# Side-chain swaps in an antibody Fv against a bacterial core-binding domain protein

The target is a bacterial protein containing a core-binding (CB) domain, and the sequence used here may cover only one domain of it.

Target sequence: MESGNATIEPKPQKLLDRVRSAIRLRHYSPRTEEAYVGWIRRFVFFHHKRHPTEMGDAEVRQFLSDLAEKQSVSASTQNQALNALVFLYREVLQLPLGKMEPFVRAKRPKNLPLC

Starting antibody Fv: VH: EVKLEESGGGLVQPGGSMKLSCAASGFTISKHSTDWVRQSPEKGLEWVAEIISEDLLDAIHYAESVKGRFTVSRDDSKSSVYLQMNSLRAEDTGIYYCSGPSLKYWGQGTLVTVSA VL: QVVLTQSPGIMSASPGEKVTITCSASSSVSSMYWFQQKPGTSPKLWIYSTSNLASGVPARFRGSGSGTSYSLTISRMEAEDAATYYCQQSSPETTTFGGGTKLEIK

Structure prediction before any mutation:
């Protein structure tokens, strides 16, 4: 006879709610929260609403390369996007990205250092 | 292996109702998006509706041409997605595909004919 | 909603000929997907995220574009490439397909 073991699983938080909670738990600023949520949302829509747990290094690289090549964002903007996605995978999903394959970098700063 | 199988199509009169089913295997439908797409000779491929994973956006969206008449639902225990079609019109005639995740895999389609 | 306009609607190409199919969006989109469909079969994902070939797609295919202008190019037409090609985009609340381009072999 099977015992009466009822498992009540809470409804999963939506991805972006989990992101906001993780950011707030770490006391990041509201500006950082807005930026990270924005980048993660753009990443999801860039890949046609694929769930980030189905995506990884290749999809992150594709998105970041598109920012540099197609949207001509600054290096600081591209790095902000990278930081948001690293945070998502490491802190929220616990599916850390592996070694990042090369991707197209945003334009370098105007002045290069002298040797 | 991802596999999608549509069923429930057939002949129906204008104003009638019909429910399509999509049995999915090889992925968890509650964690991924599933779409309904129809095809007719006049319009080619036409997106109908999506149900986005509960974990991601937990949202259902409809094309304007079907909003208010069609309803998408999901039964996770049966790995199935459904399309309830009401107030059917001649222009709803076509082959109905279910597809996912993110339109990557497609079933073979089920024919819906709306004719007097 | 974003309207996708494909051009041409139908075309023919000889073996070895370069083929270009265009997809114009009524407003800017972040990426474009392409599908191939042969008569009596379901659509197949062909190009994803604008420029990436789906598994099994021959290297002669290329996707490109940004903003409102996207294209699918075949560097050298083969008989097996005869099919209908659809472009597709997703926005936050809608997904739309282009009207299709029927590509025939001469």
């Amino acid at each position: 006879m099977e015992s009466g073991n009822a498992t009540i699983e809470p409804k999963p938080q939506k991805l972006l709610d989990r992101v906001r909670s993780a950011i707030r738990l770490r006391h990041y600023s509201p500006r950082t929260e807005e930026a990270y949520v924005g980048w993660i949302r753009r990443f999801v829509f860039f890949h046609h609403k694929r769930h980030p747990t189905e995506m990884g290094d290749a999809e992150v690289r594709q998105f970041l390369s598109d920012l540099a090549e197609k949207q001509s964002v600054s290096a600081s903007t591209q790095n902000q996007a990278l930081n948001a996605l690293v945070f998502l995978y490491r802190e929220v999903l616990q599916l850390p990205l592996g070694k990042m394959e090369p991707f197209v970098r945003a334009k370098r700063p105007k002045n290069l250092p002298l040797c | 292996e991802v596999k999608l199988e549509e069923s429930g199509g057939g002949l129906v009169q204008p104003g009638g109702s019909m429910k399509l089913s999509c049995a999915a295997s090889g992925f968890t439908i509650s964690k991924h998006s599933t779409d309904w797409v129809r095809q007719s000779p006049e319009k080619g491929l036409e997106w109908v509706a999506e149900i986005i994973s509960e974990d991601l956006l937990d949202a259902i969206h409809y094309a304007e041409s079907v909003k208010g008449r069609f309803t998408v639902s999901r039964d996770d225990s049966k790995s199935s997605v459904y399309l309830q079609m009401n107030s059917l019109r001649a222009e709803d005639t076509g082959i109905y595909y279910c597809s996912g995740p993110s339109l990557k895999y497609w079933g073979q389609g089920t024919l819906v004919t709306v004719s007097a | 909603q974003v309207v996708l306009t494909q051009s041409p609607g139908i075309m023919s190409a000889s073996p070895g000929e370069k083929v270009t199919i265009t997809c114009s969006a009524s407003s800017s989109v972040s990426s474009m997907y392409w599908f191939q469909q042969k008569p009596g079969t379901s659509p197949k994902l062909w190009i994803y995220s604008t420029s990436n070939l789906a598994s099994g797609v021959p290297a002669r295919f290329r996707g490109s574009g940004s903003g409102t202008s996207y294209s699918l190019t075949i560097s050298r037409m083969e008989a097996e490439d005869a099919a209908t090609y659809y472009c597709q985009q997703s926005s936050p609340e809608t997904t739309t397909f282009g009207g299709g381009t029927k590509l025939e072999i001469k």

The site comprises the stretch from P12 to L15, a helix carrying R42 and V44 to H47, the loop from H48 to H51, and the helical residues P52, E54, Q62 and K70. Target residues have no prefix, while H: and L: mark the binder's heavy and light chains, each numbered sequentially rather than by an antibody convention.

Every structure and binding outcome here is computed, and none is measured. The starting Fv has no reliable modelled placement on the target and serves as the first running best.

## H:L57M, L:S30L and L:N52S

The first variant combines H:L57M in CDR-H2, L:S30L in CDR-L1 and L:N52S in CDR-L2. Without a starting pose, the old residues have no assignable contacts. After these swaps, the predicted affinity for the target is higher, and all three are carried forward.

H:M57 rests against V44 and F45, L:L30 covers R42, F45 and F46, and L:S52 hydrogen-bonds to Q62. Burying the helix's nonpolar side chains plausibly anchors the Fv, although no single swap can be credited.

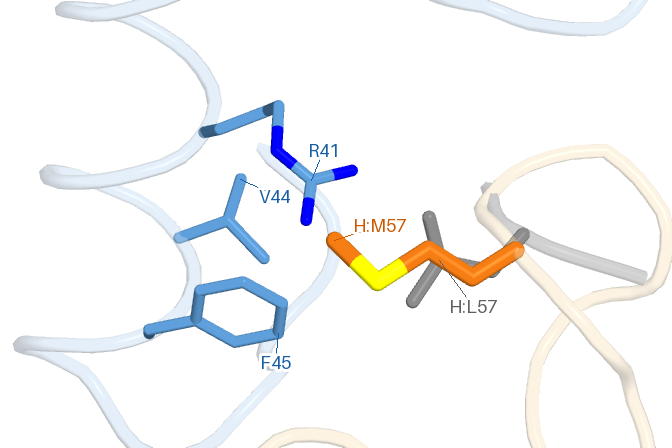
H:L57M beside R41, V44 and F45, with the old side chain gray, the new one orange and target residues blue. Dashes in these pictures mark polar contacts in a single prediction; a bond that most other predictions lack is treated as absent in the text.

## H:S53T and L:S90L

H:S53T alters a serine that grazes H51, and L:S90L replaces a CDR-L3 serine that lies against H48 and hydrogen-bonds to it. Swapping in this pair is expected to leave the Fv a weaker binder, so the running best stands.

The variant has no dependable pose. Leucine cannot reproduce the serine's hydroxyl bond and may crowd H48, but the threonine could also contribute.

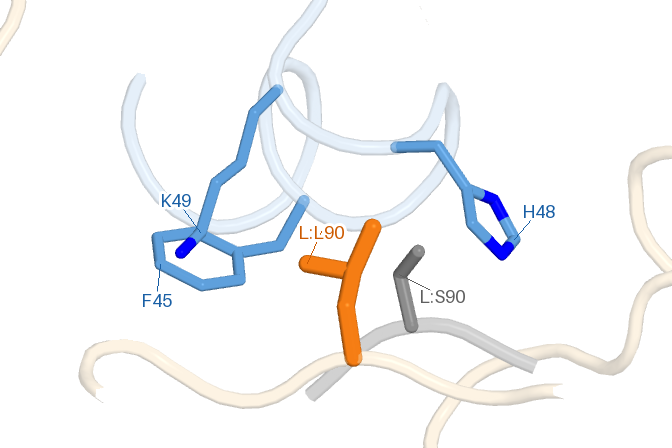
L:S90L with target residues F45, H48 and K49.

## L:S49F and L:P92K

L:S49F replaces a serine that touches F46 and hydrogen-bonds to H47 and, through its backbone, Q62. L:P92K replaces a proline that meets F45 and makes a backbone hydrogen bond to K49. This variant probably binds worse, according to the prediction, and is set aside.

No clear placement emerges. Phenylalanine may be too large for the serine's niche, and lysine brings positive charge toward an already basic surface.

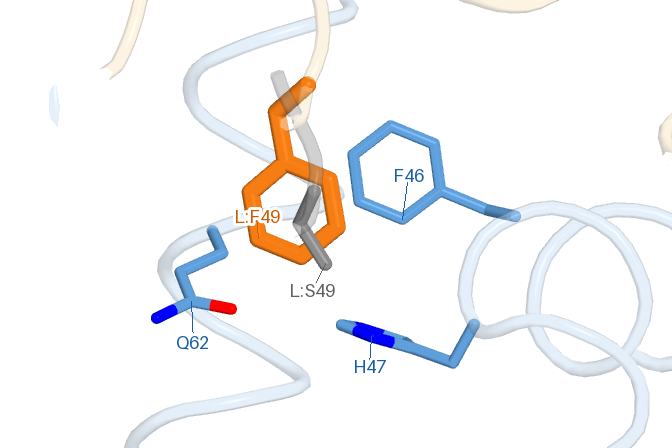
L:S49F with target residues F46, H47 and Q62.

## H:P101S and L:P92E

Consider next H:P101S, at a CDR-H3 proline with no lasting contact, and L:P92E, at the proline beside F45 and K49. The pair helps predicted binding and joins the running best.

H:S101 hydrogen-bonds to E54, while L:E92 keeps the proline's contacts and adds a salt bridge to R41. Elsewhere, H:S102 and L:Y33 gain bonds to the target backbone and H:D58 meets K14, though L:S49 leaves F46. Charge complementarity would fit the contrast with lysine at L:92, but neither swap is tested alone.

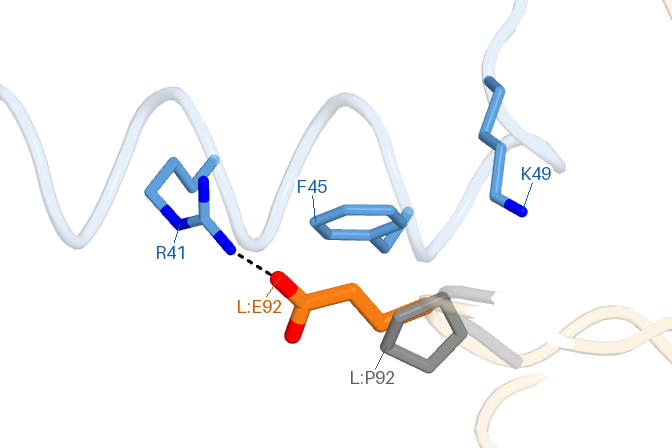
L:P92E with target residues R41, F45 and K49.

## H:S102Y

H:S102Y enlarges a serine that sits against H48 and hydrogen-bonds to the backbone of H48 and R50. With this swap, the binder ends up binding worse in the prediction, and serine stays.

Tyrosine still touches H48 and bonds to it, but the bonds to the loop backbone disappear. So do the H:I52 contact with K49 and the L:Y33 bond to H47. The ring probably carries its hydroxyl too far out to do the serine's job.

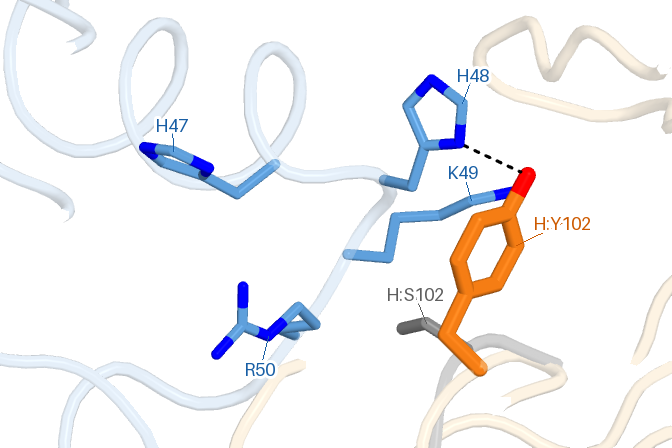
H:S102Y with target residues H47, H48, K49 and R50.

## H:H32K and H:E54K

H:H32K changes a CDR-H1 histidine that contacts and hydrogen-bonds to the target's E54, while H:E54K reverses a charge paired with K11. Together they are predicted to improve binding, and both are kept.

H:K32 forms a salt bridge with E54, whereas H:K54 only brushes K14. Nearby, the H:D55 backbone bonds to H51, and H:L56 pairs backbone to backbone with L15. These gains apparently outweigh the loss of the K11 bridge and of the H:I52 contact with K49.

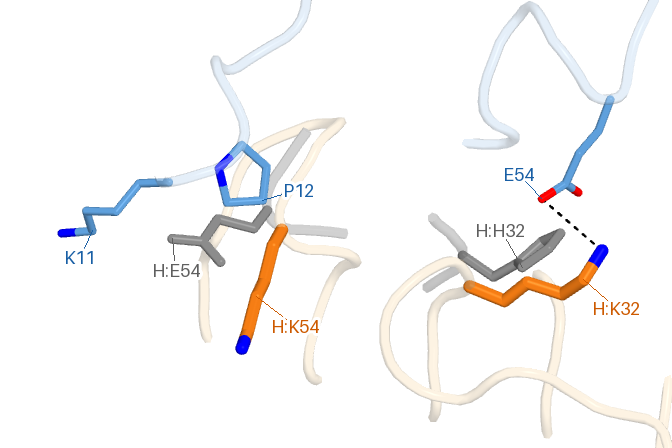
H:H32K and H:E54K with target residues K11, P12 and E54.

## L:Q89L and L:S90H

L:Q89L replaces a glutamine at the edge of contact with H48, and L:S90H a serine resting against it. After these swaps, the computed affinity is much lower, and neither is retained.

L:L89 makes no persistent contact. L:H90 still meets H48, but L:L30 loses F45 and L:S31 loses its hold on F46. Extra bulk at L:90 may lever CDR-L1 off the aromatic patch.

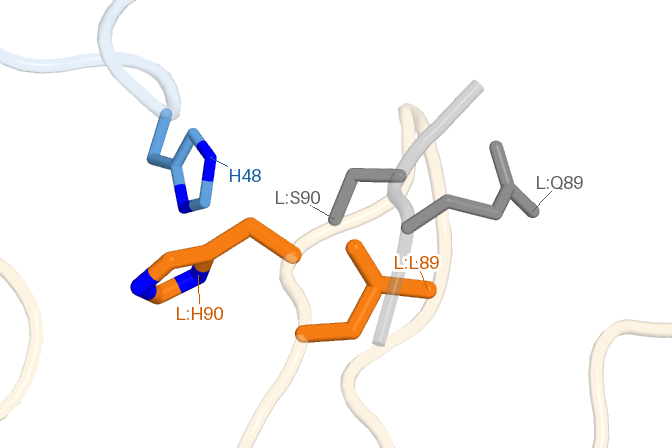
L:Q89L and L:S90H with target residue H48.

## H:L103F and L:T95V

H:L103F and L:T95V alter CDR3 residues that have no consistent target contact at this stage. Swapping them in is expected to leave an equally good binder, and the running best is unchanged.

Neither new side chain engages the target steadily, which probably explains the neutral result.

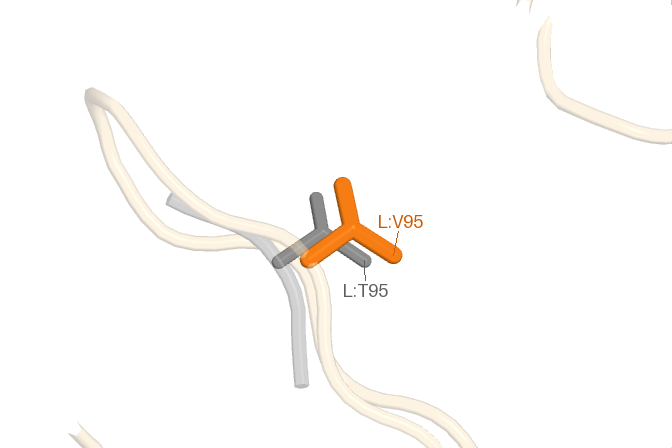
L:T95V, with no target residue near enough to be drawn.

## H:D58Q

H:D58Q removes the charge from a CDR-H2 aspartate that skims K14. The variant is predicted to bind worse, so aspartate remains.

Glutamine only grazes K11 and K14, and the L:S49 backbone bond to Q62 is lost. An acid near these lysines may supply attraction even without close contact.

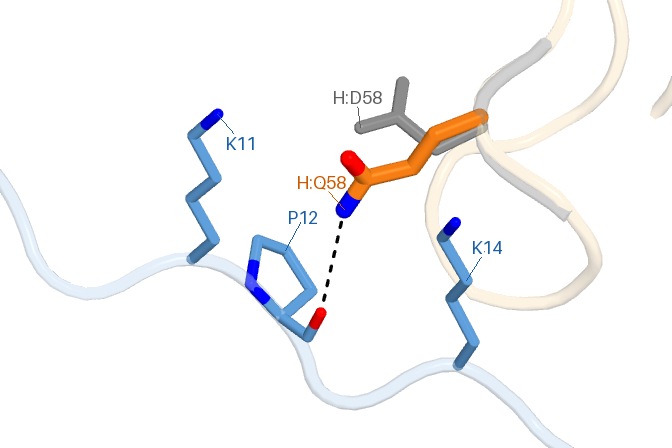
H:D58Q with target residues K11, P12 and K14.

## H:K104H and L:Y33F

Take now H:K104H, at a CDR-H3 lysine without a regular target partner, and L:Y33F, at a CDR-L1 tyrosine lying against H48. The combination helps modelled binding and is carried forward.

L:F33 preserves the H48 contact without a hydroxyl. H:H104 and H:S102 now touch R50, and H:S101 hydrogen-bonds to it. Removing the lysine's charge may ease the approach to this arginine, though the two swaps are not separated.

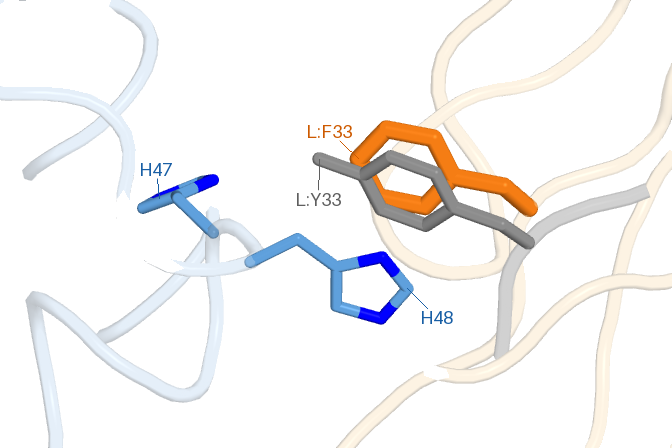
L:Y33F with target residues H47 and H48.

## H:S33N

H:S33N lengthens a CDR-H1 serine that has no stable contact with the target. Here the binder ends up binding better in the prediction, and the variant becomes the running best.

Asparagine hydrogen-bonds to the K49 backbone, probably because its amide reaches farther than a hydroxyl. H:S102 and L:Q88 gain contacts with H48, and H:D58 settles against K14. In exchange, H:M57 leaves K49 and H:S101 loses its bonds to R50 and E54.

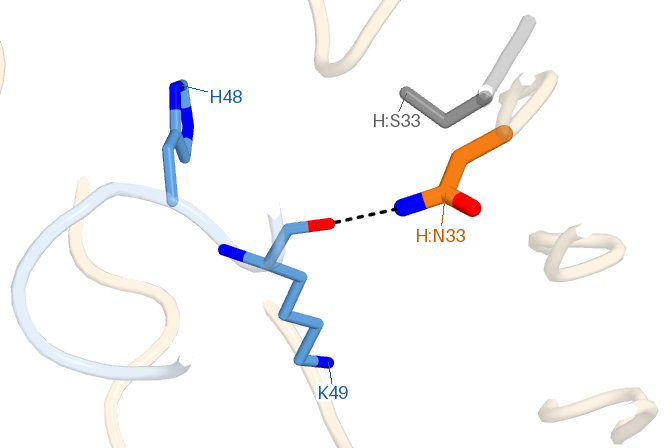
H:S33N with target residues H48 and K49.

## H:D55Y and L:F33L

H:D55Y changes a residue whose backbone bonds to L15 and H51, and L:F33L replaces the ring against H48. The pair probably makes no difference to computed binding and is not adopted.

H:Y55 keeps the same bonds, as might be expected of main-chain interactions, and L:L33 still covers H48. That histidine gains a bond from L:S49 while losing contacts with H:S102, H:L103 and L:Q88, so the changes may roughly balance.

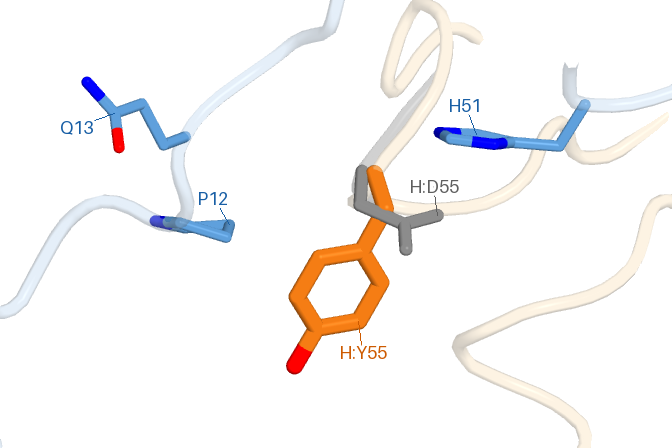
H:D55Y with target residues P12, Q13 and H51.

## L:L30A and L:S90F

L:L30A trims the leucine spanning R42, F45 and F46, while L:S90F enlarges a serine now only lightly touching F45, H48 and K49. After these swaps, the predicted affinity is far lower, and the running best stands.

L:A30 falls out of contact, and L:F90 lies against F45 and H48. Contacts with H51, K14 and Q62 are lost elsewhere, although H:S101 regains E54. Uncovering the helix and crowding the loop are both plausible causes.

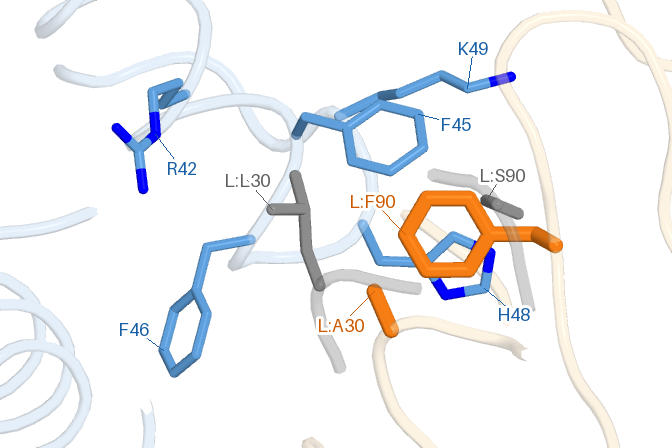
L:L30A and L:S90F with target residues R42, F45, F46, H48 and K49.

## H:L56E, L:S31T and L:E92P

H:L56E replaces a leucine nestled among L15, V44, K49 and H51 and backbone-paired with L15. L:S31T alters a serine that touches F46 and bonds to its backbone, and L:E92P restores proline where the binder's backbone bonds to K49. The variant is predicted to bind far worse and is discarded.

It has no trustworthy pose. Placing a charge against L15 and V44 is a likely cost, but the other swaps may share responsibility.

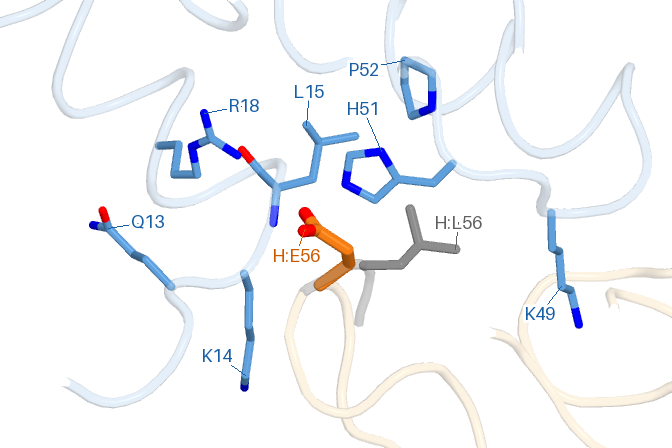
H:L56E, with the variant overlaid on the earlier design's pose, near target residues including L15, K49 and H51.

## H:S102R and L:F33R

Next come H:S102R, at the serine hydrogen-bonded to H48, and L:F33R, at the ring touching the same histidine. They hurt predicted binding greatly, and neither is kept.

Both arginines reach H48, and H:R102 still bonds to its backbone, but it also presses on K49 and R50, with its charge close to that of K49. H:L103 and L:Q88 lose H48. Repulsion and crowding probably combine here.

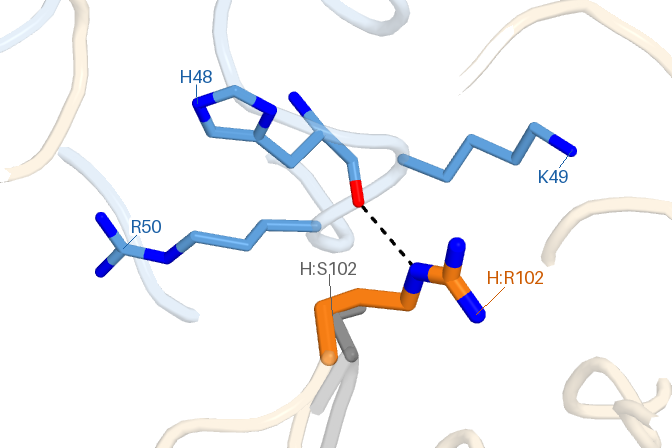
H:S102R with target residues H48, K49 and R50.

## L:L30M and L:S52H

L:L30M changes the leucine on R42, F45 and F46, and L:S52H the serine bonded to Q62. With this pair, the binder ends up with weaker modelled binding, and the running best is retained.

Methionine misses F46, and histidine touches Q62 without a hydrogen bond. H:H104 gains contact with R50, while H:D58 loses K14. Each replacement seems to reproduce only part of its predecessor's role.

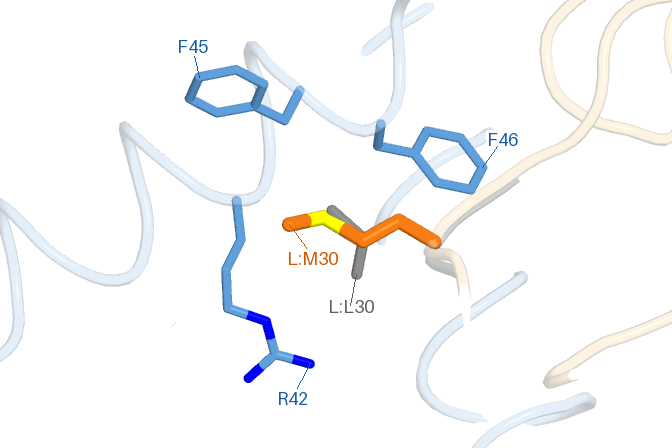
L:L30M with target residues R42, F45 and F46.

## H:L56N and L:S49K

H:L56N puts a polar residue in place of the leucine among L15, V44, K49 and H51. L:S49K replaces the serine contacting F46, H47 and Q62. The pair is predicted to impair binding severely and is not carried forward.

The pose shifts. H:N56 bonds to the backbone of L15, K49 and R50 but nestles only against H51, while L:K49 forms a salt bridge with E59 and approaches the like charge of R50. Contacts appear at K49 and L16, but H:K32, H:D55 and H:S102 lose interactions. The new polar bonds apparently cannot repay the lost nonpolar fit and added repulsion.

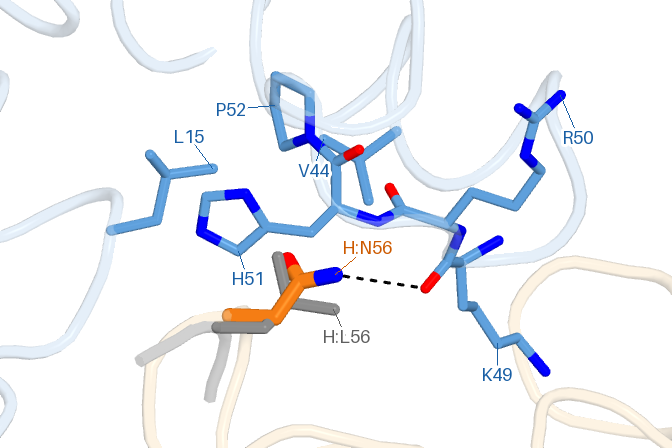
H:L56N with target residues L15, V44, K49, R50, H51 and P52.

## The resulting design and what the predictions favor

The overall best is the variant that adds H:S33N. It also carries H:H32K, H:E54K, H:L57M, H:P101S, H:K104H, L:S30L, L:Y33F, L:N52S and L:P92E. Its interface is confidently modelled, and its predicted binding is far better than that of the start.

Final sequences: VH: EVKLEESGGGLVQPGGSMKLSCAASGFTISKKNTDWVRQSPEKGLEWVAEIISKDLMDAIHYAESVKGRFTVSRDDSKSSVYLQMNSLRAEDTGIYYCSGSSLHYWGQGTLVTVSA VL: QVVLTQSPGIMSASPGEKVTITCSASSSVLSMFWFQQKPGTSPKLWIYSTSSLASGVPARFRGSGSGTSYSLTISRMEAEDAATYYCQQSSEETTTFGGGTKLEIK

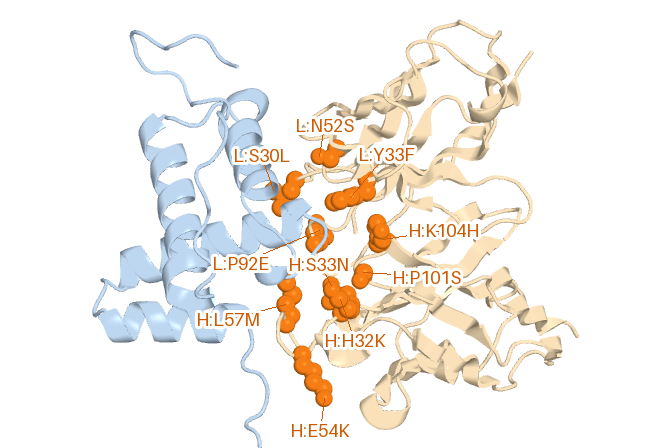
The whole final complex, with the target pale blue, the binder pale orange and side chains that differ from the start as orange spheres.

The predictions favor nonpolar cover for the helix and L15: leucine at L:30 over R42, F45 and F46, methionine at H:57 on F45, and leucine at H:56 against L15 and V44. Beside H48 they favor phenylalanine at L:33, where leucine also appears tolerated.

Around these contacts, they favor compact polar side chains. Serine at H:102 and asparagine at H:33 bond to the backbone of H48 and K49, and single swaps support both choices. Serines at L:31, L:49 and L:52 engage F46, H47 and Q62, while L:Q88 bonds to H48 and the backbone of H:55 and H:56 pairs with L15. The preferred charges complement the target, with lysine at H:32 facing E54, aspartate at H:58 near K14, and possibly glutamate at L:92, although its bridge to R41 does not persist.

The predictions disfavor bulk at H:102, L:49 and L:90, added positive charge near K49 and R50, a polar residue at H:56, and trimming L:30. Apart from bulk at H:102, these warnings rest on combined swaps and remain inferences about the individual positions.